# Antibody contacts on a phage gp6-like head-tail connector protein

The surface covered by this antibody Fv is a largely helical face of a phage gp6-like head-tail connector protein, where aliphatic and aromatic side chains lie among polar and charged ones. All structures and effects on binding described here are model predictions, untested by experiment.

Target sequence: MIKVLIATSEELCKDVLRVDELVDTPLIRSAMLYAVAYLFEHREEANHHDLKETLYHLLGGLRKEVF

Starting Fv: VH: QVQLVQSGAEVKKPGSSVKVSCKASGGDFDFLYIGWVRQAPGQGLEWVGSVYPLFGWTNYARKFQGRVTITADKSSNIAYMELTSLRFEDTAVYYCARLKPYPGSSGNYHFSFAMDVWGQGTTVTVSS VL: QSALTQPPSASGSPGQSVTISCTGTYNDIRYSGGVSWYQQHAGKVPKLMIFEDSKRPSGVPDRFSGSKSGNTASLTVSGLQAEDEADYYCSSYNPATQKSVFGGGTKLTVL

Co-folded model of the target and the binder:
Amino acid sequence: MIKVLIATSEELCKDVLRVDELVDTPLIRSAMLYAVAYLFEHREEANHHDLKETLYHLLGGLRKEVF
Amino acid sequence: QVQLVQSGAEVKKPGSSVKVSCKASGGDFDFLYIGWVRQAPGQGLEWVGSVYPLFGWTNYARKFQGRVTITADKSSNIAYMELTSLRFEDTAVYYCARLKPYPGSSGNYHFSFAMDVWGQGTTVTVSS
Amino acid sequence: QSALTQPPSASGSPGQSVTISCTGTYNDIRYSGGVSWYQQHAGKVPKLMIFEDSKRPSGVPDRFSGSKSGNTASLTVSGLQAEDEADYYCSSYNPATQKSVFGGGTKLTVL
């Protein structure tokens, strides 16, 4: 169960940033910490729209353009 | 459901160190974001720092950087806060608390954490 | 100095309303995911009363309400009761720095 929550959090952050790999920076650590903590506390919910919205706002300045 | 029980009162001399423990029960410790807050006699609440046990990631208030070490022992479900080079002004009650994540619902765009479960506090007295 | 500014005291009579302010910077009040409020009775541990500016944990009566305008958060206690006499602290968590800050606290007296 722990490995699934970590992997899900990583994939959400990668999707928001449009990258294949996460770089270990303070902001990425904050996003990962929040995402893992959030998913653990809300693991019963069918979707995580609020989490994705929060991650977009936190990480939006680093997001890569996709063509 | 989550409970935090702290170690007992300490009396220390200036220049020494103190290590306060915070034992968690009723939750999954790896996912319990633990913050440390102190309160000097007759004073307000002051943030010390935090640890997320799953990753071992810590953050310290600038005032305590270099004197505080916060750790988490996942095998015993105990978080620790160690403060070194103690001064008279470090006399305070030290609390551990669980930082619970709150989503950006209701129009907030950034996440928040709030301290919804508190330990009973550990009184540290620095006296010569 | 506290990062968040609160009045050192406030007072009201039973049944009245009192509002406690909490002023900080953009980063402390508007950038963060919301302001929290804590109640502390003398000799007791703090208790979370408000999170995300205006939400109440289960078990907190609705006479406690929170709001935010600009860089000022407010806690309003309506229908004052004797047991509301306590110290009140605002707090915010900054996700970019992973740090919390507290206001200096307000001693609420019920007259």
């Amino acid at each position: 169960m722990i490995k699934v929550l970590i992997a899900t959090s990583e994939e959400l952050c990668k999707d928001v940033l449009r990258v294949d790999e996460l770089v270990d920076t303070p902001l990425i650590r904050s996003a990962m910490l929040y995402a893992v903590a959030y998913l653990f506390e809300h693991r019963e919910e069918a979707n995580h729209h609020d989490l994705k919205e929060t991650l977009y706002h936190l990480l939006g300045g680093l997001r890569k353009e996709v063509f | 459901q989550v409970q935090l029980v702290q170690s007992g009162a300490e009396v220390k001399k200036p220049g020494s160190s103190v290590k306060v423990s915070c034992k968690a029960s009723g939750g999954d410790f790896d996912f319990l974001y633990i913050g440390w807050v102190r309160q000097a006699p007759g004073q307000g609440l002051e943030w010390v720092g935090s640890v997320y046990p799953l990753f071992g990631w810590t953050n310290y208030a600038r005032k305590f950087q270099g004197r505080v070490t916060i750790t988490a022992d996942k095998s015993s479900n105990i978080a620790y806060m160690e403060l070194t080079s103690l001064r008279f002004e470090d006399t305070a009650v030290y609390y551990c608390a669980r930082l619970k994540p709150y989503p950006g619902s209701s129009g907030n765009y950034h996440f928040s954490f709030a301290m919804d479960v508190w330990g009973q506090g550990t009184t540290v007295t620095v006296s010569s | 100095q506290s990062a968040l500014t609160q009045p050192p005291s406030a007072s009201g009579s039973p049944g009245q309303s009192v509002t406690i302010s909490c002023t900080g910077t953009y980063n402390d009040i508007r950038y963060s995911g919301g302001v929290s409020w804590y109640q502390q009775h003398a000799g007791k541990v703090p208790k979370l009363m408000i999170f995300e500016d205006s939400k109440r944990p289960s078990g907190v009566p609705d006479r406690f309400s929170g709001s935010k305008s600009g860089n000022t958060a407010s806690l309003t206690v309506s229908g004052l009761q004797a047991e509301d006499e306590a110290d009140y602290y605002c707090s915010s968590y900054n996700p970019a720095t992973q740090k919390s800050v507290f206001g200096g606290g307000t001693k609420l007296t019920v007259l």

Binder residues are marked HC (heavy chain) or LC (light chain), and unmarked residues belong to the target. Numbering is sequential along each chain. Each mutant is made from, and compared with, the best design so far, called the baseline.

## The heavy-chain loops along the Arg29–Glu41 stretch

The first mutant changes HC Trp57 to Asp, replacing a CDR-H2 indole that rests against Arg29 and Met32. The predicted result is that binding deteriorates, and the edit is dropped. The mutant cannot be placed reliably, so its contacts are unknown. Aspartate could in principle pair with arginine, but probably cannot replace the broad surface that tryptophan offers both residues.

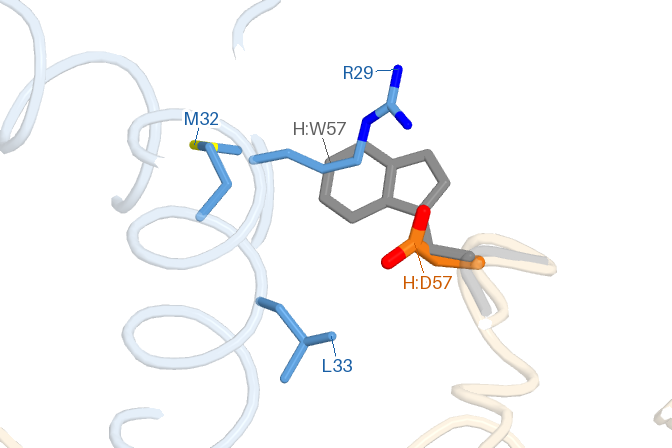
HC Trp57 to Asp near Arg29, Met32 and Leu33, with the old side chain gray, the new one orange and target residues blue. Only one of the repeated predictions is pictured each time, with dashes for its possible hydrogen bonds; the text goes by what most predictions agree on, which may be fewer bonds.

The next pairs HC Tyr52 to Met with HC Phe111 to Gln. The tyrosine covers Leu33, Val36 and Ala37, while the phenylalanine meets Ser30, Tyr34, Thr54 and Leu58. Together, the changes decrease the binder's computed affinity. Methionine keeps only Leu33, and glutamine hydrogen-bonds to Ser30 while retaining Tyr34 and Leu58. The new polar bonds apparently do not repay the lost aromatic packing, though neither edit can be blamed alone.

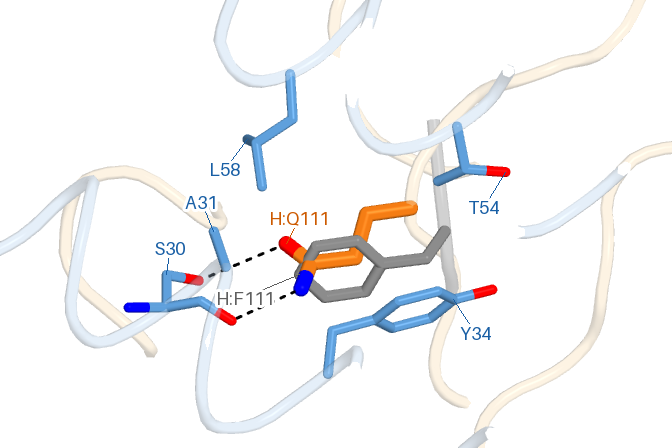
HC Phe111 to Gln among Ser30, Tyr34, Thr54 and Leu58.

HC Tyr102 to Trp enlarges a CDR-H3 residue that only grazes Tyr34. Once this edit is made, the binder is expected to grip about as tightly as the baseline, which is retained. Tryptophan remains just as peripheral. Elsewhere, LC Tyr93 gains a hydrogen bond to Ser30 and HC Arg98 loses its salt bridge to Glu41, changes that may offset each other.

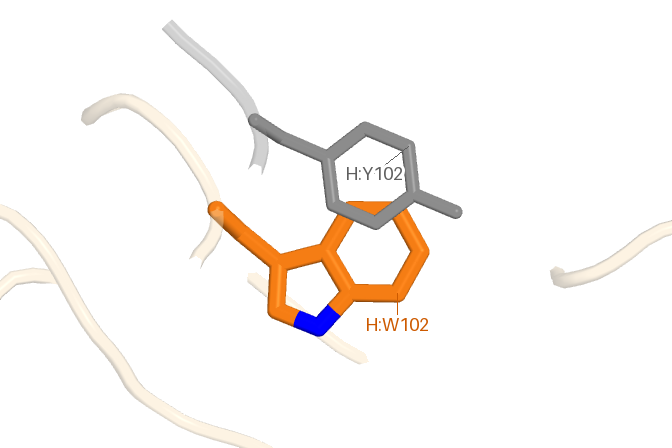
HC Tyr102 to Trp, with no target residue near enough to be drawn.

HC Pro101 to Val alters the adjacent residue, which touches Tyr34, Ala37 and Glu41. As a result, predicted affinity decreases. The binder shifts, leaving valine against Leu33 and Tyr34, while HC Phe31 loses Leu5 and HC Trp57 loses Met32. The cost may come from how this particular binder resettles, more than from valine's own chemistry.

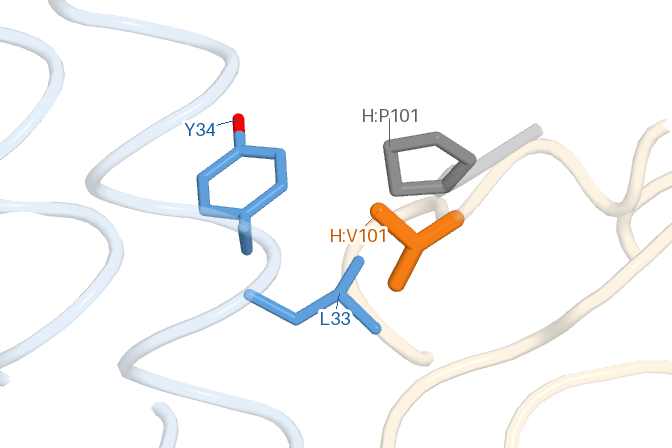
HC Pro101 to Val beside Leu33 and Tyr34, with the old binder laid onto the new pose.

HC Tyr52 to Leu and HC Tyr102 to Arg replace, respectively, the ring over Leu33, Val36 and Ala37 and the ring skimming Tyr34. By the model's reckoning, this mutant is a far weaker binder than the baseline. No dependable pose emerges, so lost aromatic packing at HC position 52 is only a plausible cause.

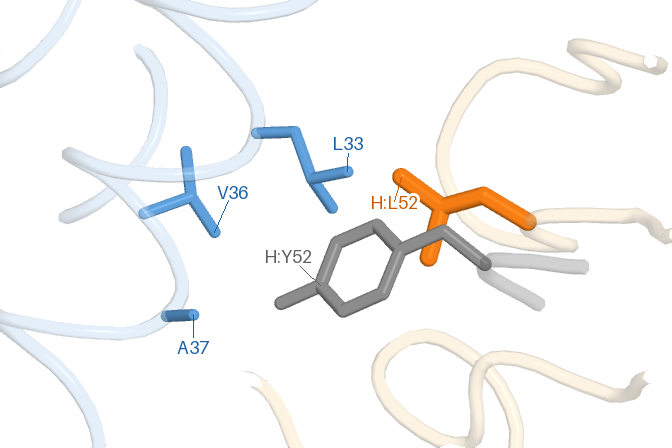
HC Tyr52 to Leu near Leu33, Val36 and Ala37.

## CDR-L3 near Ser30 and CDR-H2 over Leu33

HC Tyr102 to Arg is next combined with LC Gln98 to Leu. The tyrosine lies at the edge of Tyr34, and the glutamine rests on Ser30. The prediction for this pair is that binding improves, and both edits enter the baseline. Arginine still scarcely reaches Tyr34, whereas leucine spans Pro26, Arg29 and Ser30. HC Lys100 also takes over the Glu41 salt bridge from HC Arg98. Leucine plausibly suits the ring of Pro26 and the aliphatic stem of Arg29, although its contribution is not isolated.

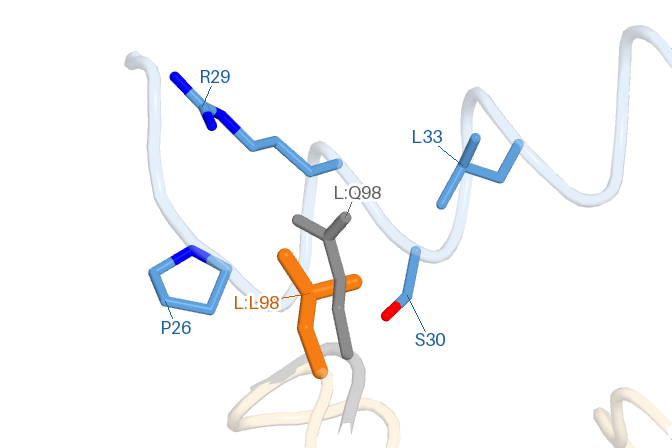
LC Gln98 to Leu beside Pro26, Arg29, Ser30 and Leu33, with the old binder laid onto the new pose.

LC Pro95 to Ser accompanies LC Leu98 to Lys. The proline touches Leu58 and hydrogen-bonds through its backbone to Ser30, while the leucine covers Pro26, Arg29 and Ser30. These changes greatly decrease the binder's modelled affinity, and its position becomes uncertain. Serine may loosen the loop, and lysine would bring a positive charge near Arg29.

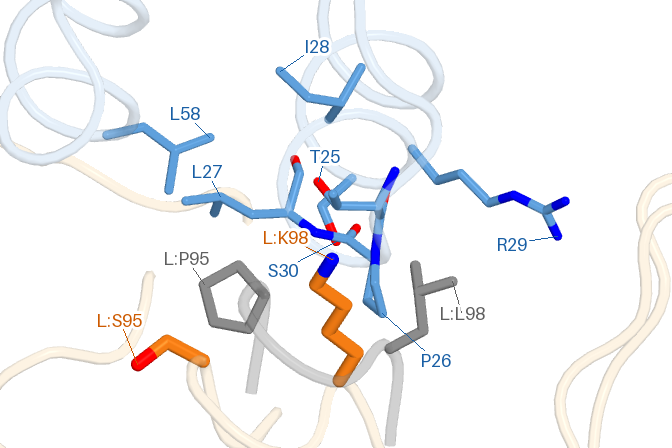
LC Pro95 to Ser and LC Leu98 to Lys near Pro26, Arg29, Ser30 and Leu58, with the mutant laid onto the earlier pose.

HC Tyr52 to Asn replaces a ring that, in the present baseline, leans only on Leu33. With this edit, the binder is expected to hold the target more loosely. Asparagine still meets Leu33, but nearby HC Phe55 loses Met32. A small amide probably covers leucine less well and gives less support to the rest of CDR-H2.

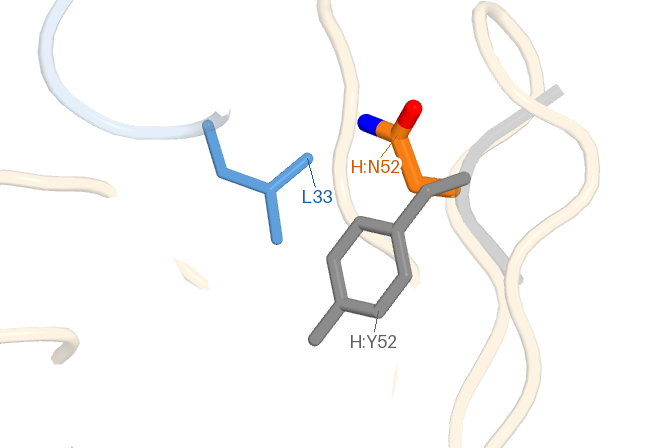
HC Tyr52 to Asn beside Leu33.

HC Tyr52 to Val revisits that Leu33 contact, alongside LC Ala96 to Met at a position that brushes Pro26 and Leu27. In consequence, computed affinity decreases. Valine keeps Leu33 and methionine settles against Leu27, so the contacts alone do not explain the loss, though it fits a preference for tyrosine at HC position 52.

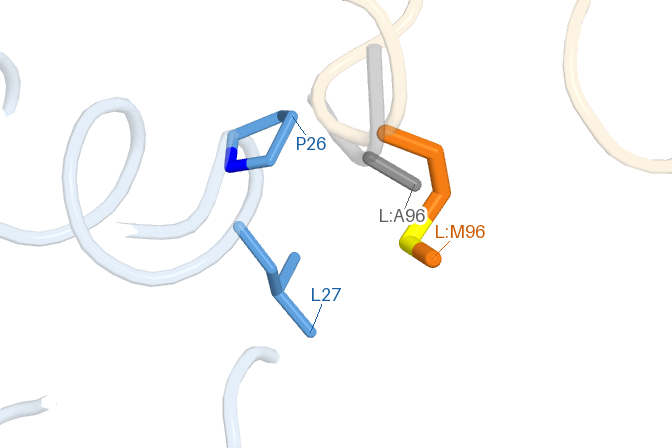
LC Ala96 to Met beside Pro26 and Leu27.

HC Tyr52 to Lys and HC Phe113 to Leu both remove rings that press on Leu33. The model rates this mutant a weaker binder than the baseline. Neither replacement does more than graze Leu33, suggesting that this hydrophobic side chain is left poorly enclosed.

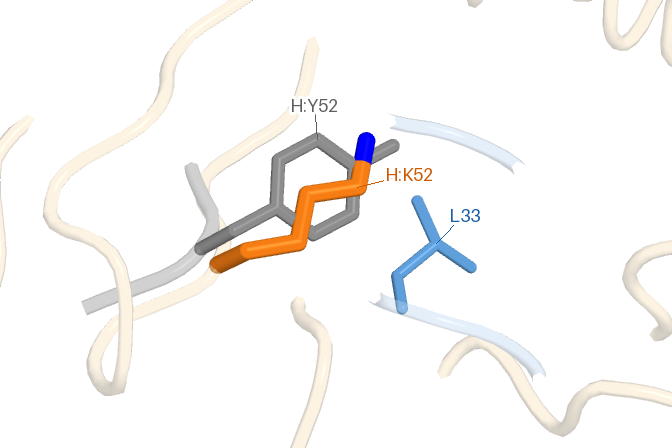
HC Tyr52 to Lys beside Leu33.

## Tyr34 and the surrounding helical face

HC Pro103 to Phe changes a CDR-H3 residue that contacts Tyr38. The modelled outcome is that binding improves, and the edit is carried forward. Phenylalanine keeps Tyr38 and extends across Tyr34, Ala37, Glu41 and His42. Its ring probably benefits from lying along successive helical turns rich in aromatic side chains.

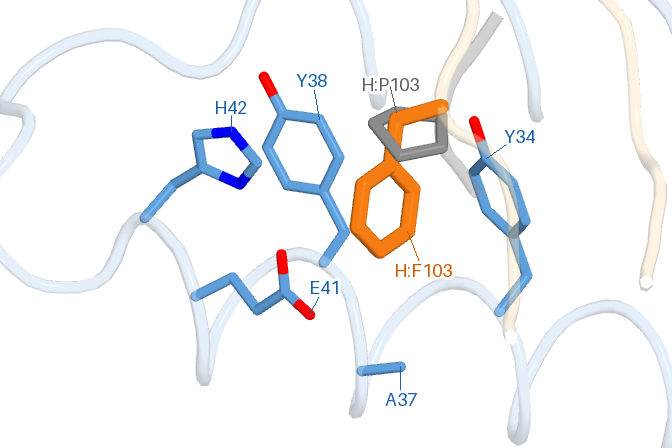
HC Pro103 to Phe among Tyr34, Ala37, Tyr38, Glu41 and His42.

LC Tyr93 to Thr is paired with LC Thr97 to Asn. The original tyrosine hydrogen-bonds to Ser30, and the original threonine just reaches Pro26. These changes lower the binder's predicted affinity. LC Thr93 makes no steady contact and LC Asn97 stays marginal, while HC Phe103 trades Ala37 and Tyr38 for Thr54 and Leu58. Threonine retains a hydroxyl but is presumably too short to deliver it to Ser30.

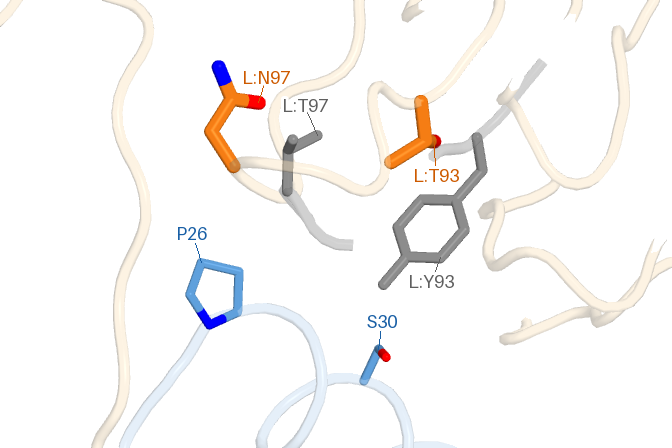
LC Tyr93 to Thr and LC Thr97 to Asn near Pro26 and Ser30.

HC Phe55 to Val comes with HC Phe103 to Met. The former ring covers Ile6, Met32, Leu33 and Val36, and the latter spans the patch from Tyr34 to His42. Once both edits are made, the predicted grip is looser than the baseline's. Valine retains only Ile6, and methionine lies against Tyr34 and Thr54. Hydrophobicity without a ring's breadth appears insufficient at one or both sites.

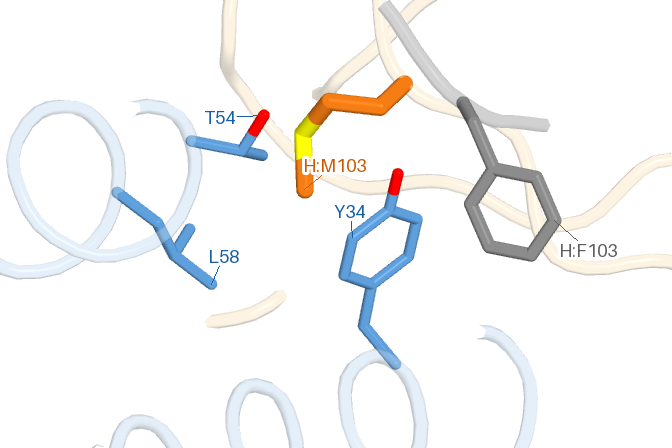
HC Phe103 to Met near Tyr34, Thr54 and Leu58, with the old binder laid onto the new pose.

HC Tyr33 to Lys is combined with HC Arg102 to Ile. The tyrosine lies against Leu33 and Ala37 and hydrogen-bonds to the Leu33 backbone, while the arginine skims Tyr34. As a result of these edits, computed affinity falls sharply. Lysine hardly meets Leu33, isoleucine has no stable contact, and the salt bridge from HC Lys100 to Glu41 disappears. Exchanging a hydrogen-bonded ring for a charge on a nonpolar patch is a likely cost, though either edit may contribute.

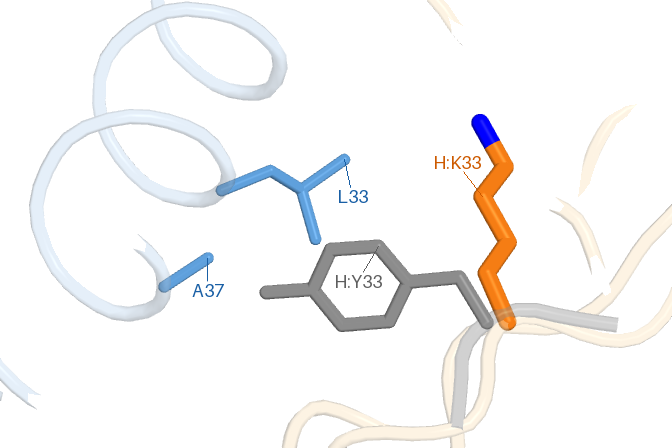
HC Tyr33 to Lys near Leu33 and Ala37.

## The flanks at Phe40 and Asp50

HC Phe31 to Leu is joined by HC Pro101 to Val. The phenylalanine touches Ile2, Val36 and Phe40, and the proline now touches only Ala37. By the model's reckoning, this mutant is a stronger binder, and it becomes the baseline. Leucine keeps Ile2 and Phe40, while valine contacts Tyr34 as well as Ala37. Because the same valine was unfavorable in the starting design, its effect may depend on HC Leu31 or on earlier edits such as HC Phe103.

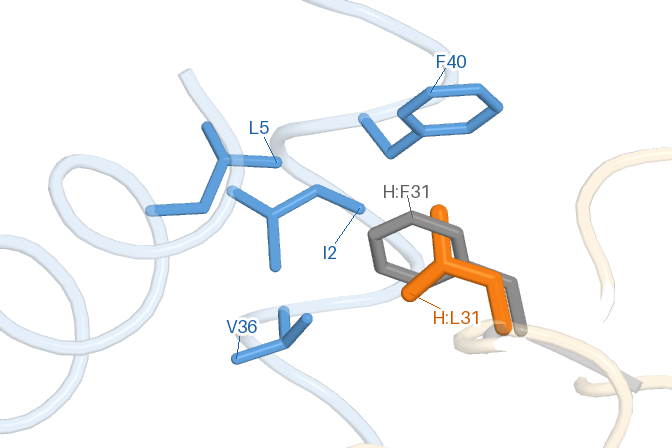
HC Phe31 to Leu near Ile2, Leu5, Val36 and Phe40.

HC Tyr109 to His is paired with LC Pro95 to Leu. The tyrosine hydrogen-bonds to Asp50 and also lies along Glu53 and Thr54, while the proline engages Ser30 and Leu58. The forecast here is that binding deteriorates. Leucine preserves the proline's contacts, but histidine moves to His57, and hydrogen bonds from HC Gly104 to Tyr34 and LC Tyr93 to Ser30 vanish. Losing these and the Asp50 bond probably outweighs packing gained elsewhere.

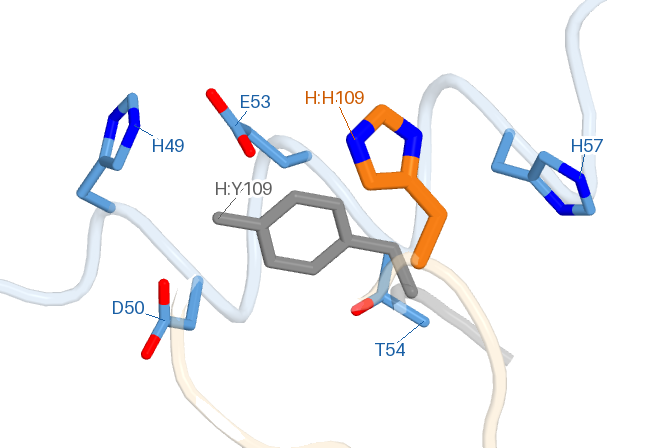
HC Tyr109 to His near Asp50, Glu53, Thr54 and His57.

HC Ser106 to Gly and HC Tyr109 to Arg alter a serine that brushes Asp50 and the tyrosine bonded to it. The changes greatly decrease the binder's predicted affinity. Glycine makes no lasting contact, and arginine rests on Glu53 and His57 without forming a salt bridge. HC Tyr33 also loses its hydrogen bond to Leu33. An opposite charge seems a poor substitute for tyrosine's fit on this acidic patch, and glycine may add loop flexibility.

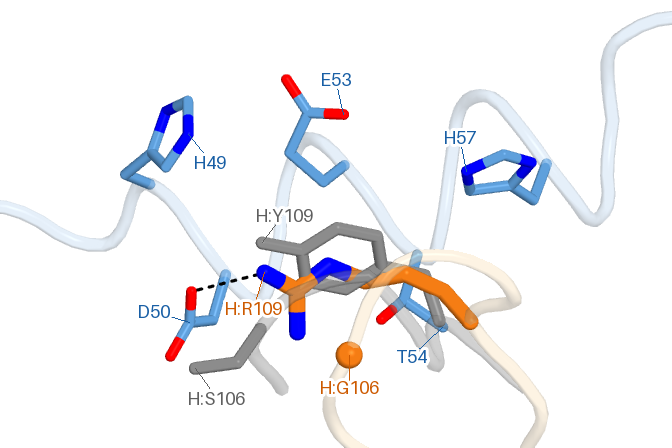
HC Ser106 to Gly and HC Tyr109 to Arg near Asp50, Glu53, Thr54 and His57.

## The interface as a whole

The best design carries HC Phe31 to Leu, HC Pro101 to Val, HC Tyr102 to Arg, HC Pro103 to Phe and LC Gln98 to Leu. Its interface is modelled with confidence, and it is predicted to bind far better than the starting Fv.

Final Fv: VH: QVQLVQSGAEVKKPGSSVKVSCKASGGDFDLLYIGWVRQAPGQGLEWVGSVYPLFGWTNYARKFQGRVTITADKSSNIAYMELTSLRFEDTAVYYCARLKVRFGSSGNYHFSFAMDVWGQGTTVTVSS VL: QSALTQPPSASGSPGQSVTISCTGTYNDIRYSGGVSWYQQHAGKVPKLMIFEDSKRPSGVPDRFSGSKSGNTASLTVSGLQAEDEADYYCSSYNPATLKSVFGGGTKLTVL

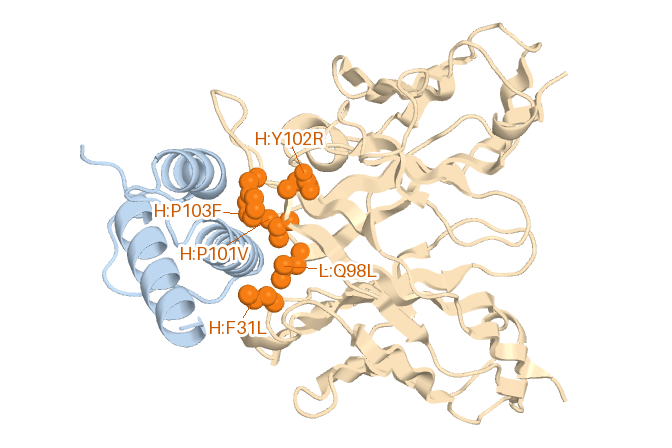
The final complex, with the target pale blue, the binder pale orange and side chains that differ from the start as orange spheres.

The predictions favor broad aromatic cover of the helix from Arg29 to His42. HC Tyr33, HC Tyr52, HC Phe55 and HC Trp57 surround Leu33, while HC Phe103 and HC Phe111 meet Tyr34. Aliphatic residues fit alongside them in the combinations tested: LC Leu98 by Pro26, HC Leu31 by Ile2 and Phe40, and HC Val101 by Ala37.

The favored polar contacts join HC Tyr109 to Asp50, HC Lys100 to Glu41, HC Tyr33 to the Leu33 backbone, and both LC Tyr93 and the LC Pro95 backbone to Ser30. Extra bulk at peripheral HC position 102 offers no evident gain. The predictions argue against shrinking the rings around Leu33, placing charges on nonpolar patches, and giving up a well-seated aromatic residue merely to match a nearby charge.